# Nanobody design against a Pseudomonadota monooxygenase

The target is an antibiotic biosynthesis monooxygenase from Pseudomonadota.

Target sequence: MAIKFIVAVITAESGHADVVQKTLEAAVPVVRQEPGCLQYELHHDQSKPGRFVMVEQWQDAEALKLHSEAPAFRQLSGVLNGRASLDILDLAKIV

Starting nanobody, numbered sequentially along the chain: QVQLVESGGGLVQAGGSLRLSCAASGYISSISTMGWYRQAPGKERELVAGIGGSGSSTYYADSVKGRFTISRDNAKNTVYLQMNSLKPEDTAVYYCAAKDYSSSRYTYWGQGTQVTVSS

This is the structural model for those sequences.
Amino acid sequence: MAIKFIVAVITAESGHADVVQKTLEAAVPVVRQEPGCLQYELHHDQSKPGRFVMVEQWQDAEALKLHSEAPAFRQLSGVLNGRASLDILDLAKIV
Amino acid sequence: QVQLVESGGGLVQAGGSLRLSCAASGYISSISTMGWYRQAPGKERELVAGIGGSGSSTYYADSVKGRFTISRDNAKNTVYLQMNSLKPEDTAVYYCAAKDYSSSRYTYWGQGTQVTVSS
């Protein structure tokens, strides 16, 4: 099955950047241990305070589905709700 | 340094079963998630099954769901792959793999064990 390449852009609302960043940081080691996770790396946008980017690779669509159902993702989603916007890029590798 | 050693491979007729074992030794506190990859001749290595450190989180490739079961015994630092209803298409070298605690990538690898399923 084809590897899933994901970029998630997380933009914290005013006043929430610190809690959003800490929540994302706490999720990283847990998500990395999901058996189908192949990459999970958190970045901040140096030109836009409070904007974060998660660069992700997943074994296949099943691995990504299992991630969306996992406790770590549910906890992360709960904290981000009302504190950040999320824009998911589901990518096909060209080169 | 972590060492992974597979055992349990062999020749089996289609419809048969095998149980693979992977014993981990060395600095095993540096690993958590483990899995089984396989590589058939002329194909890329693929993740067949994976299991989280506690044993409660699992992943299976579609081609093996319902036939293969991954489990672990943390007291023995050993991961198992029970392979039932084997098909000739399951013929491959099976590799035990483990993730470093801080990494999403499978970075530790065993030497592999051959599984051959005859029709």
């Amino acid at each position: 099955m084809a590897i899933k390449f994901i970029v998630a852009v997380i933009t914290a609302e005013s006043g929430h950047a610190d809690v959003v960043q800490k929540t994302l940081e706490a999720a990283v080691p847990v998500v990395r241990q999901e058996p189908g996770c192949l990459q999970y790396e958190l970045h901040h946008d140096q030109s836009k305070p409070g904007r974060f980017v998660m660069v992700e690779q997943w074994q296949d669509a099943e691995a990504l589905k299992l991630h969306s159902e996992a406790p770590a993702f549910r906890q992360l989603s709960g904290v981000l709700n009302g504190r950040a916007s999320l824009d998911i890029l589901d990518l096909a590798k060209i080169v | 340094q972590v060492q992974l050693v597979e055992s349990g491979g062999g020749l089996v007729q289609a419809g048969g079963s095998l149980r693979l074992s992977c014993a981990a030794s060395g600095y095993i506190s540096s690993i958590s998630t483990m899995g089984w990859y396989r590589q058939a001749p002329g194909k890329e290595r693929e993740l067949v099954a994976g299991i989280g450190g506690s044993g409660s989180s699992t992943y299976y490739a579609d081609s093996v769901k319902g036939r293969f079961t991954i489990s672990r015994d943390n007291a023995k630092n050993t991961v198992y792959l029970q392979m039932n209803s084997l098909k000739p298409e399951d013929t491959a070298v099976y590799y035990c793999a483990a993730k470093d605690y801080s990494s999403s990538r499978y970075t530790y690898w065993g030497q592999g064990t051959q599984v051959t399923v005859s029709s």

All structures and outcomes here come from a predictive model rather than measurement, and real binding may differ.

## CDR1 and CDR3

Round 1 substitutes S to G at position 32, in the nanobody's CDR1, and is favored by the calculation. Serine only grazes target Q33, and glycine does the same, so the contacts offer no explanation. The variant with G32 replaces the starting design as the reference, against which the next round is judged.

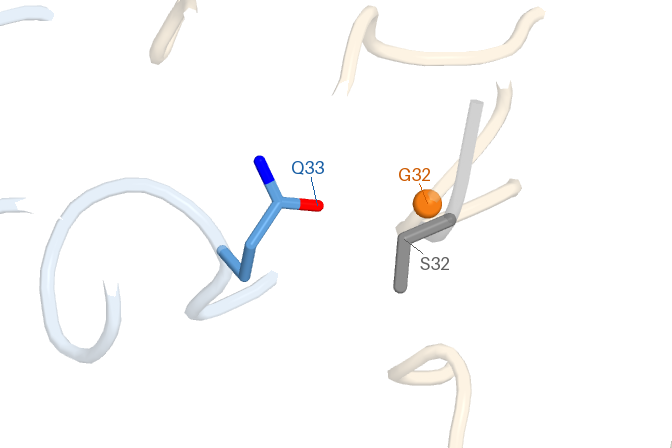
S to G at position 32 beside target Q33, with the old side chain in gray, the new one in orange and the target in blue. In every panel, a dashed line is a polar contact in that particular model; only those that persist from model to model count as bonds in the text.

Round 2 combines K to M at position 99 with S to W at position 104, both in CDR3, and the calculation strongly disfavors the pair. In the reference, K99 hydrogen bonds to the target backbone at R32, E34 and C37. S104 lies against target R32, C37, L38 and Q39, bonding to the backbone of L38 and Q39. The variant has no reliable placement on the target. Methionine cannot donate lysine's hydrogen bonds and tryptophan may be too bulky, so either could be responsible.

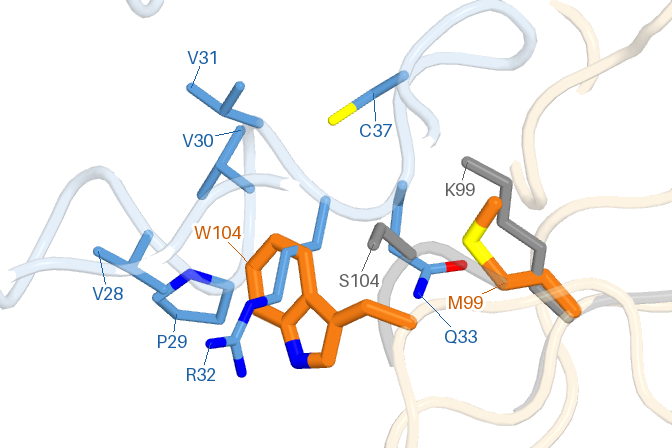
K to M at position 99 and S to W at position 104, overlaid on the reference pose near target R32, Q33 and C37.

In round 3, G to D at position 32 comes with Y to A at position 106, and the result is heavily disfavored. The model can no longer dock the nanobody with confidence. Aspartate puts a charge where glycine skims target Q33, while alanine removes the CDR3 hydroxyl that bonds to the backbone of target P35. Their effects cannot be separated.

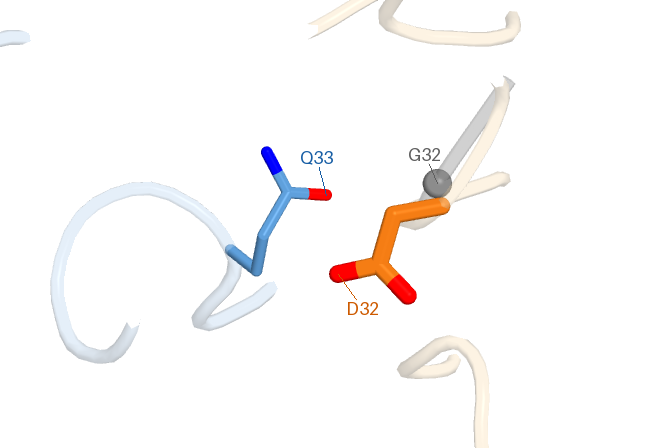
G to D at position 32, overlaid on the reference pose beside target Q33.

Round 4 makes K to V at position 99 alone, which the calculation strongly disfavors. Again there is no dependable pose, and this time a single substitution accounts for it. Target R32 lies at the end of a helix that runs into the E34 to C37 loop, an arrangement that tends to leave backbone carbonyls exposed. Lysine's long, positively charged side chain probably suits them, whereas valine has neither the reach nor a donor group.

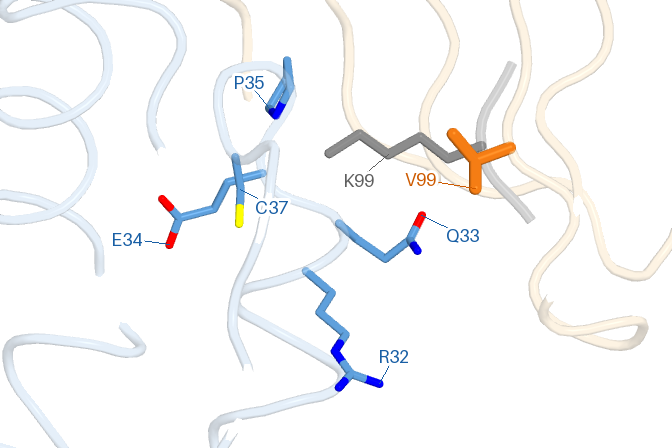
K to V at position 99, overlaid on the reference pose with target R32 through P35 and C37.

## CDR2 and CDR3 around the target's P35 loop

The calculation favors round 5, which pairs G to N at position 52 in CDR2 with S to A at position 104. N52 keeps glycine's light touch on target P35 and also brushes Q33. A104 gives up serine's hydrogen bonds but still packs against target R32, C37, L38 and Q39, and nanobody Y106 gains packing on L38. A small, snug side chain thus seems sufficient at 104, although neither substitution can be credited alone. Both enter the reference.

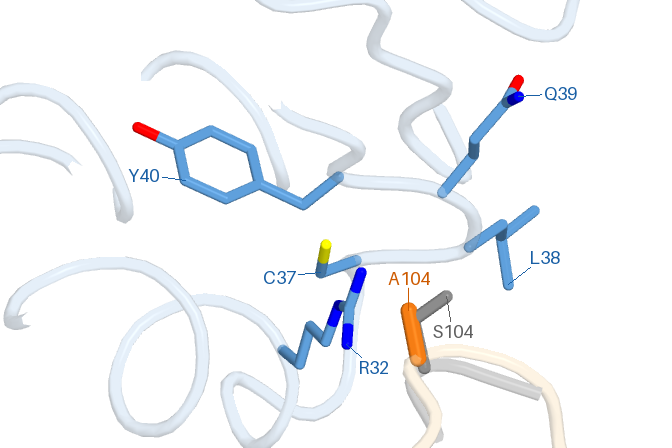
S to A at position 104 among target R32, C37, L38, Q39 and Y40.

Round 6 brings G to R at position 50 and Y to L at position 59, both in CDR2, and is disfavored by a wide margin. In the reference, G50 just reaches target P35, while Y59 rests on target P35, Q59, D60 and A63 and hydrogen bonds to D60. The variant cannot be placed reliably. Arginine may crowd the loop, leucine lacks the ring and hydroxyl, and both may contribute.

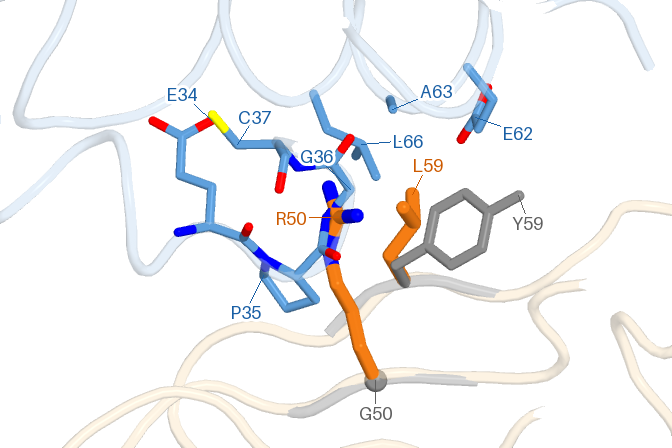
G to R at position 50 and Y to L at position 59, overlaid on the reference pose near target P35, G36, A63 and L66.

S to R at position 102, in CDR3, is disfavored in round 7. Either residue uses its main chain to hydrogen bond to target R32, so no lost contact explains the result. Added positive charge near that arginine is a possible cause, but only a guess.

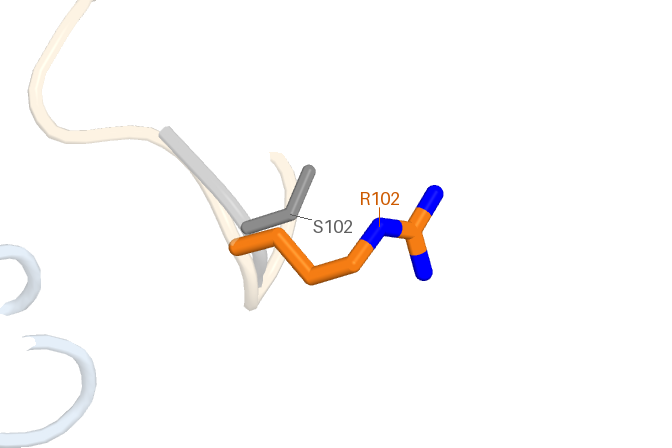
S to R at position 102, with no target residue close enough to be drawn.

Round 8, N to Q at position 52 with D to N at position 100, leaves the calculation indifferent. The longer Q52 turns glancing contacts into packing on target Q33 and P35 and adds a hydrogen bond to the Q33 backbone. In CDR3, N100 keeps the main-chain bond that aspartate makes to Q33. A richer set of contacts does not necessarily make a better design, and the reference stands.

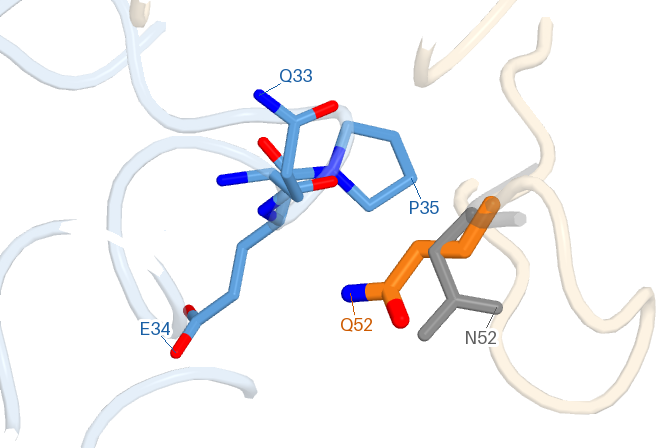
N to Q at position 52 beside target Q33, E34 and P35.

Round 9 joins Y to W at position 59 to K to T at position 99, a combination the calculation strongly disfavors. No trustworthy pose emerges. Threonine is polar but presumably too short to reach the target backbone as lysine does, and tryptophan lacks the hydroxyl that tyrosine offers target D60. Since losing K99 can be so costly by itself, this says little about tryptophan.

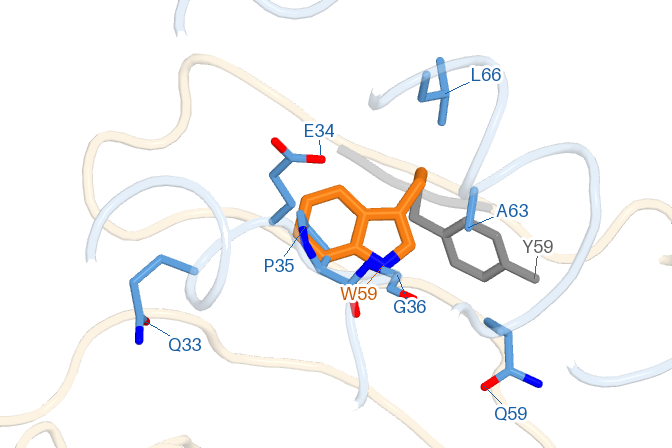
Y to W at position 59, overlaid on the reference pose near target P35, Q59, A63 and L66.

In round 10, K to V at position 99 accompanies S to Q at position 102, and the variant is again sharply disfavored. The predicted placement is uncertain, as it is with valine alone. Glutamine, at a position that holds target R32 through its main chain, evidently does not make up for the missing lysine.

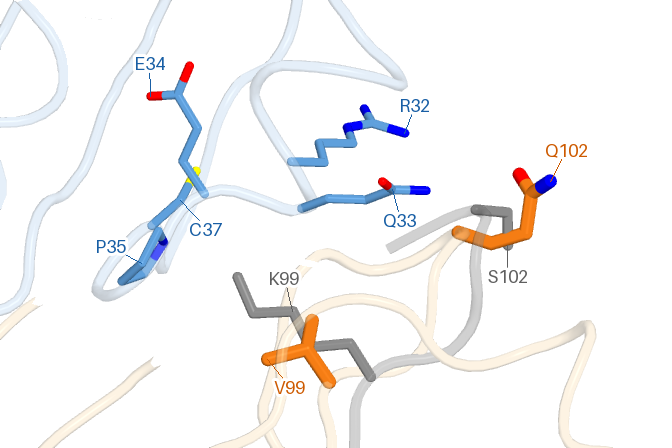
K to V at position 99 and S to Q at position 102, with target R32 through P35 and C37.

Round 11 makes T to I at position 58 and S to G at position 103, and the calculation favors it. In CDR2, I58 grazes target P35 and L66 just as threonine does. In CDR3, G103 retains the main-chain bond to target Q33. The new contact appears elsewhere, with K99 now packing against P35. Glycine's flexibility might help CDR3 settle, or isoleucine might better suit its nonpolar neighbors. Both are carried into the reference.

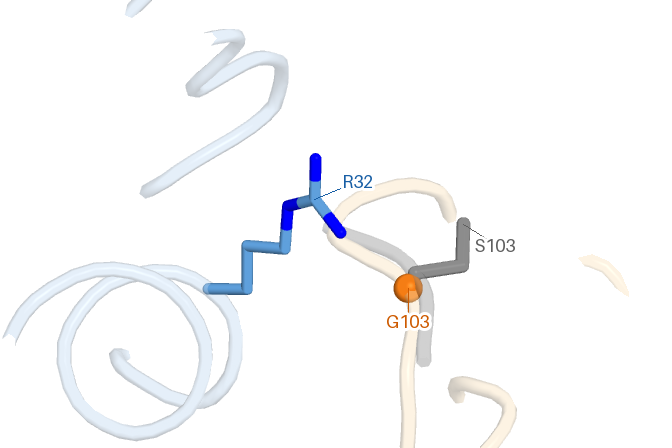
S to G at position 103 beside target R32.

## The target's L38 strand and the surface around D60

I to V at position 51 together with R to Q at position 105 is neither favored nor disfavored in round 12. In CDR2, valine touches target P35 as lightly as isoleucine. In CDR3, arginine skims target L38, Q39 and Q57, whereas glutamine reaches only L38. Nanobody N52 gains packing on Q33. Both substituted positions look peripheral, and neither change is kept.

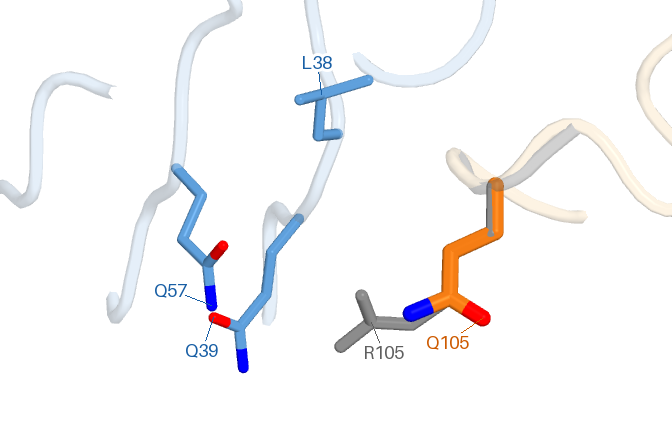
R to Q at position 105 near target L38, Q39 and Q57.

Round 13 introduces only Y to S at position 59, and the calculation disfavors it. Serine still packs against target P35, but loses the packing on Q59, D60 and A63 and the hydrogen bond to D60. A hydroxyl alone is apparently not enough: tyrosine's ring seems to bridge these parts of the target and carry the hydroxyl out to the carboxylate.

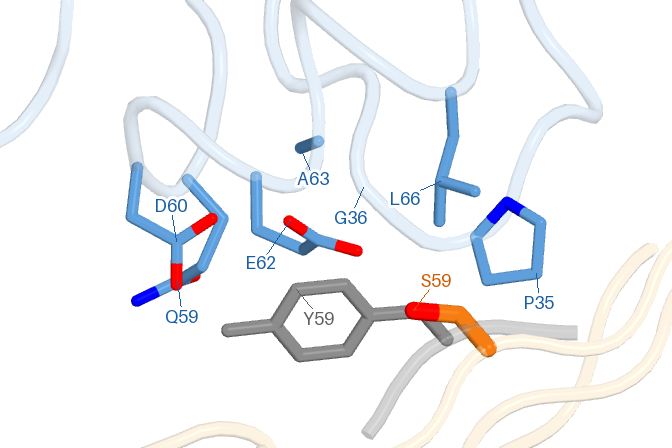
Y to S at position 59 with target P35, Q59, D60, A63 and L66.

## Around target R32 and Q33

Y to A at position 101, in round 14, makes no real difference to the calculation. This CDR3 residue bonds to target Q33 through its main chain, which alanine does equally well. Unlike the ring at 59, this one appears dispensable, though the reference keeps it.

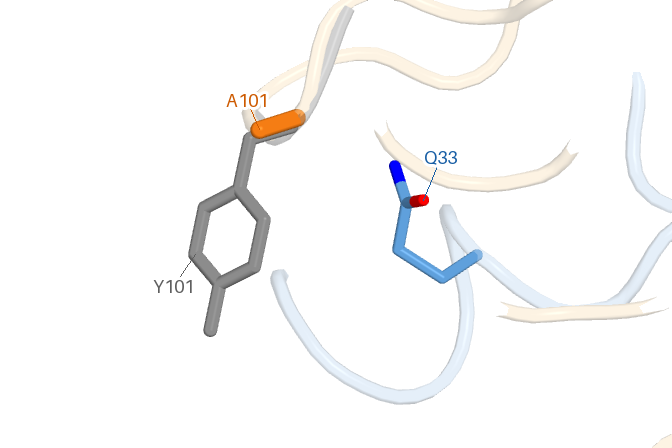
Y to A at position 101 beside target Q33.

Round 15 combines S to K at position 57 with G to R at position 103 and is strongly disfavored. In CDR2, serine brushes target E34 and P35, while lysine brushes P35, A70 and P71. R103 preserves the main-chain bond to Q33. Nanobody K99 loses its packing on P35, and nanobody D62 no longer sits near the like-charged target E62. These modest shifts hardly explain so large a drop, though a long cation at 103 may sit poorly near target R32.

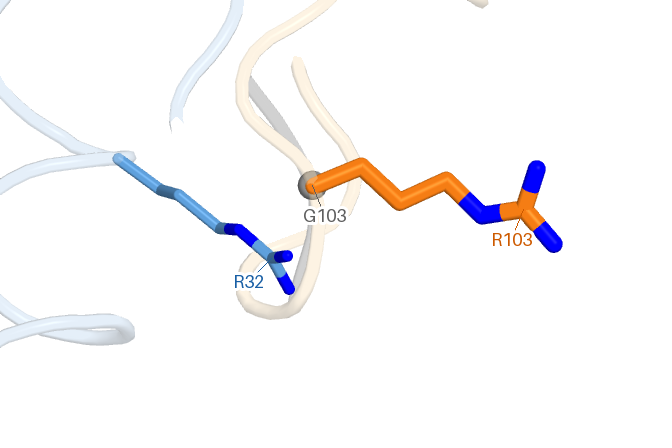
G to R at position 103 beside target R32.

The calculation is neutral toward round 16, D to S at position 100. The main-chain hydrogen bond to target Q33 persists, as it does with asparagine, suggesting that the negative charge is unnecessary here. The reference is unchanged.

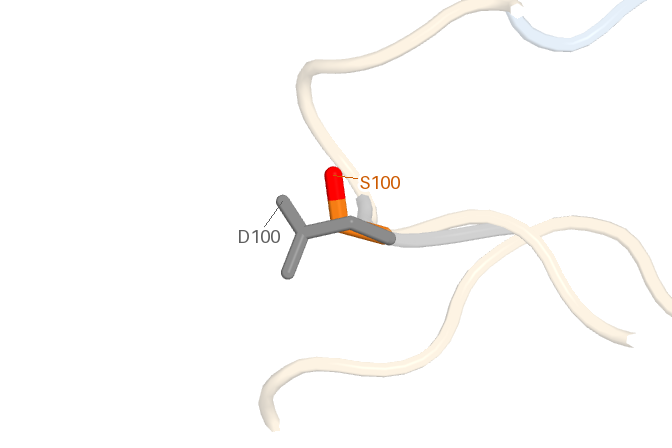
D to S at position 100, with no target residue close enough to be drawn.

## The complex as a whole

The best design is the reference from round 11, carrying G32, N52, I58, G103 and A104. The calculation strongly favors it over the starting nanobody and predicts its interface with confidence.

Final sequence: QVQLVESGGGLVQAGGSLRLSCAASGYISSIGTMGWYRQAPGKERELVAGINGSGSSIYYADSVKGRFTISRDNAKNTVYLQMNSLKPEDTAVYYCAAKDYSGARYTYWGQGTQVTVSS

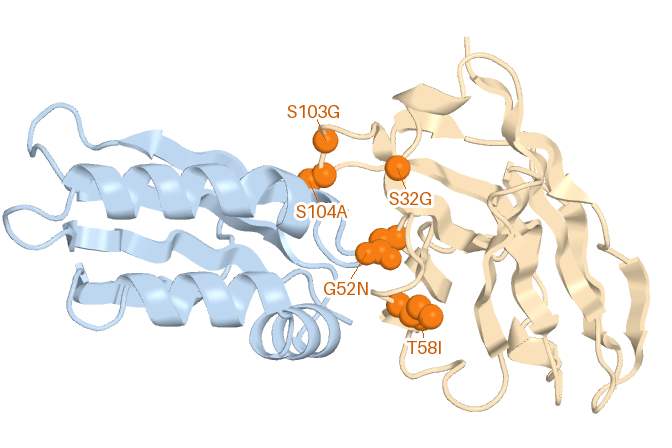
The final complex, with the target in pale blue, the nanobody in pale orange and side chains that differ from the start as orange spheres.

The predictions favor a binder that grips the target's helix end and loop from R32 to C37. Lysine at nanobody position 99 is the clearest requirement, offering a long, charged donor to the target backbone. Tyrosine at 59 supplies a ring to span target P35, Q59 and A63 and a hydroxyl for D60.

Nanobody positions 100 to 103 hold target R32 and Q33 through the main chain. Side chains can vary at 100 and 101, while small residues belong to the favored designs at 102 to 104, with A104 fitting against the target's L38 strand. Support comes from nanobody T33 bonding to target Q33, Y106 on P35 and L38, L47 on Q59, and K65 in a salt bridge with E62, though none of these is tested alone.

The predictions argue against replacing K99, shrinking Y59 to serine, or placing arginine at 102. Bulky residues at 50, 103 and 104 also warrant caution, although that evidence comes only from paired substitutions.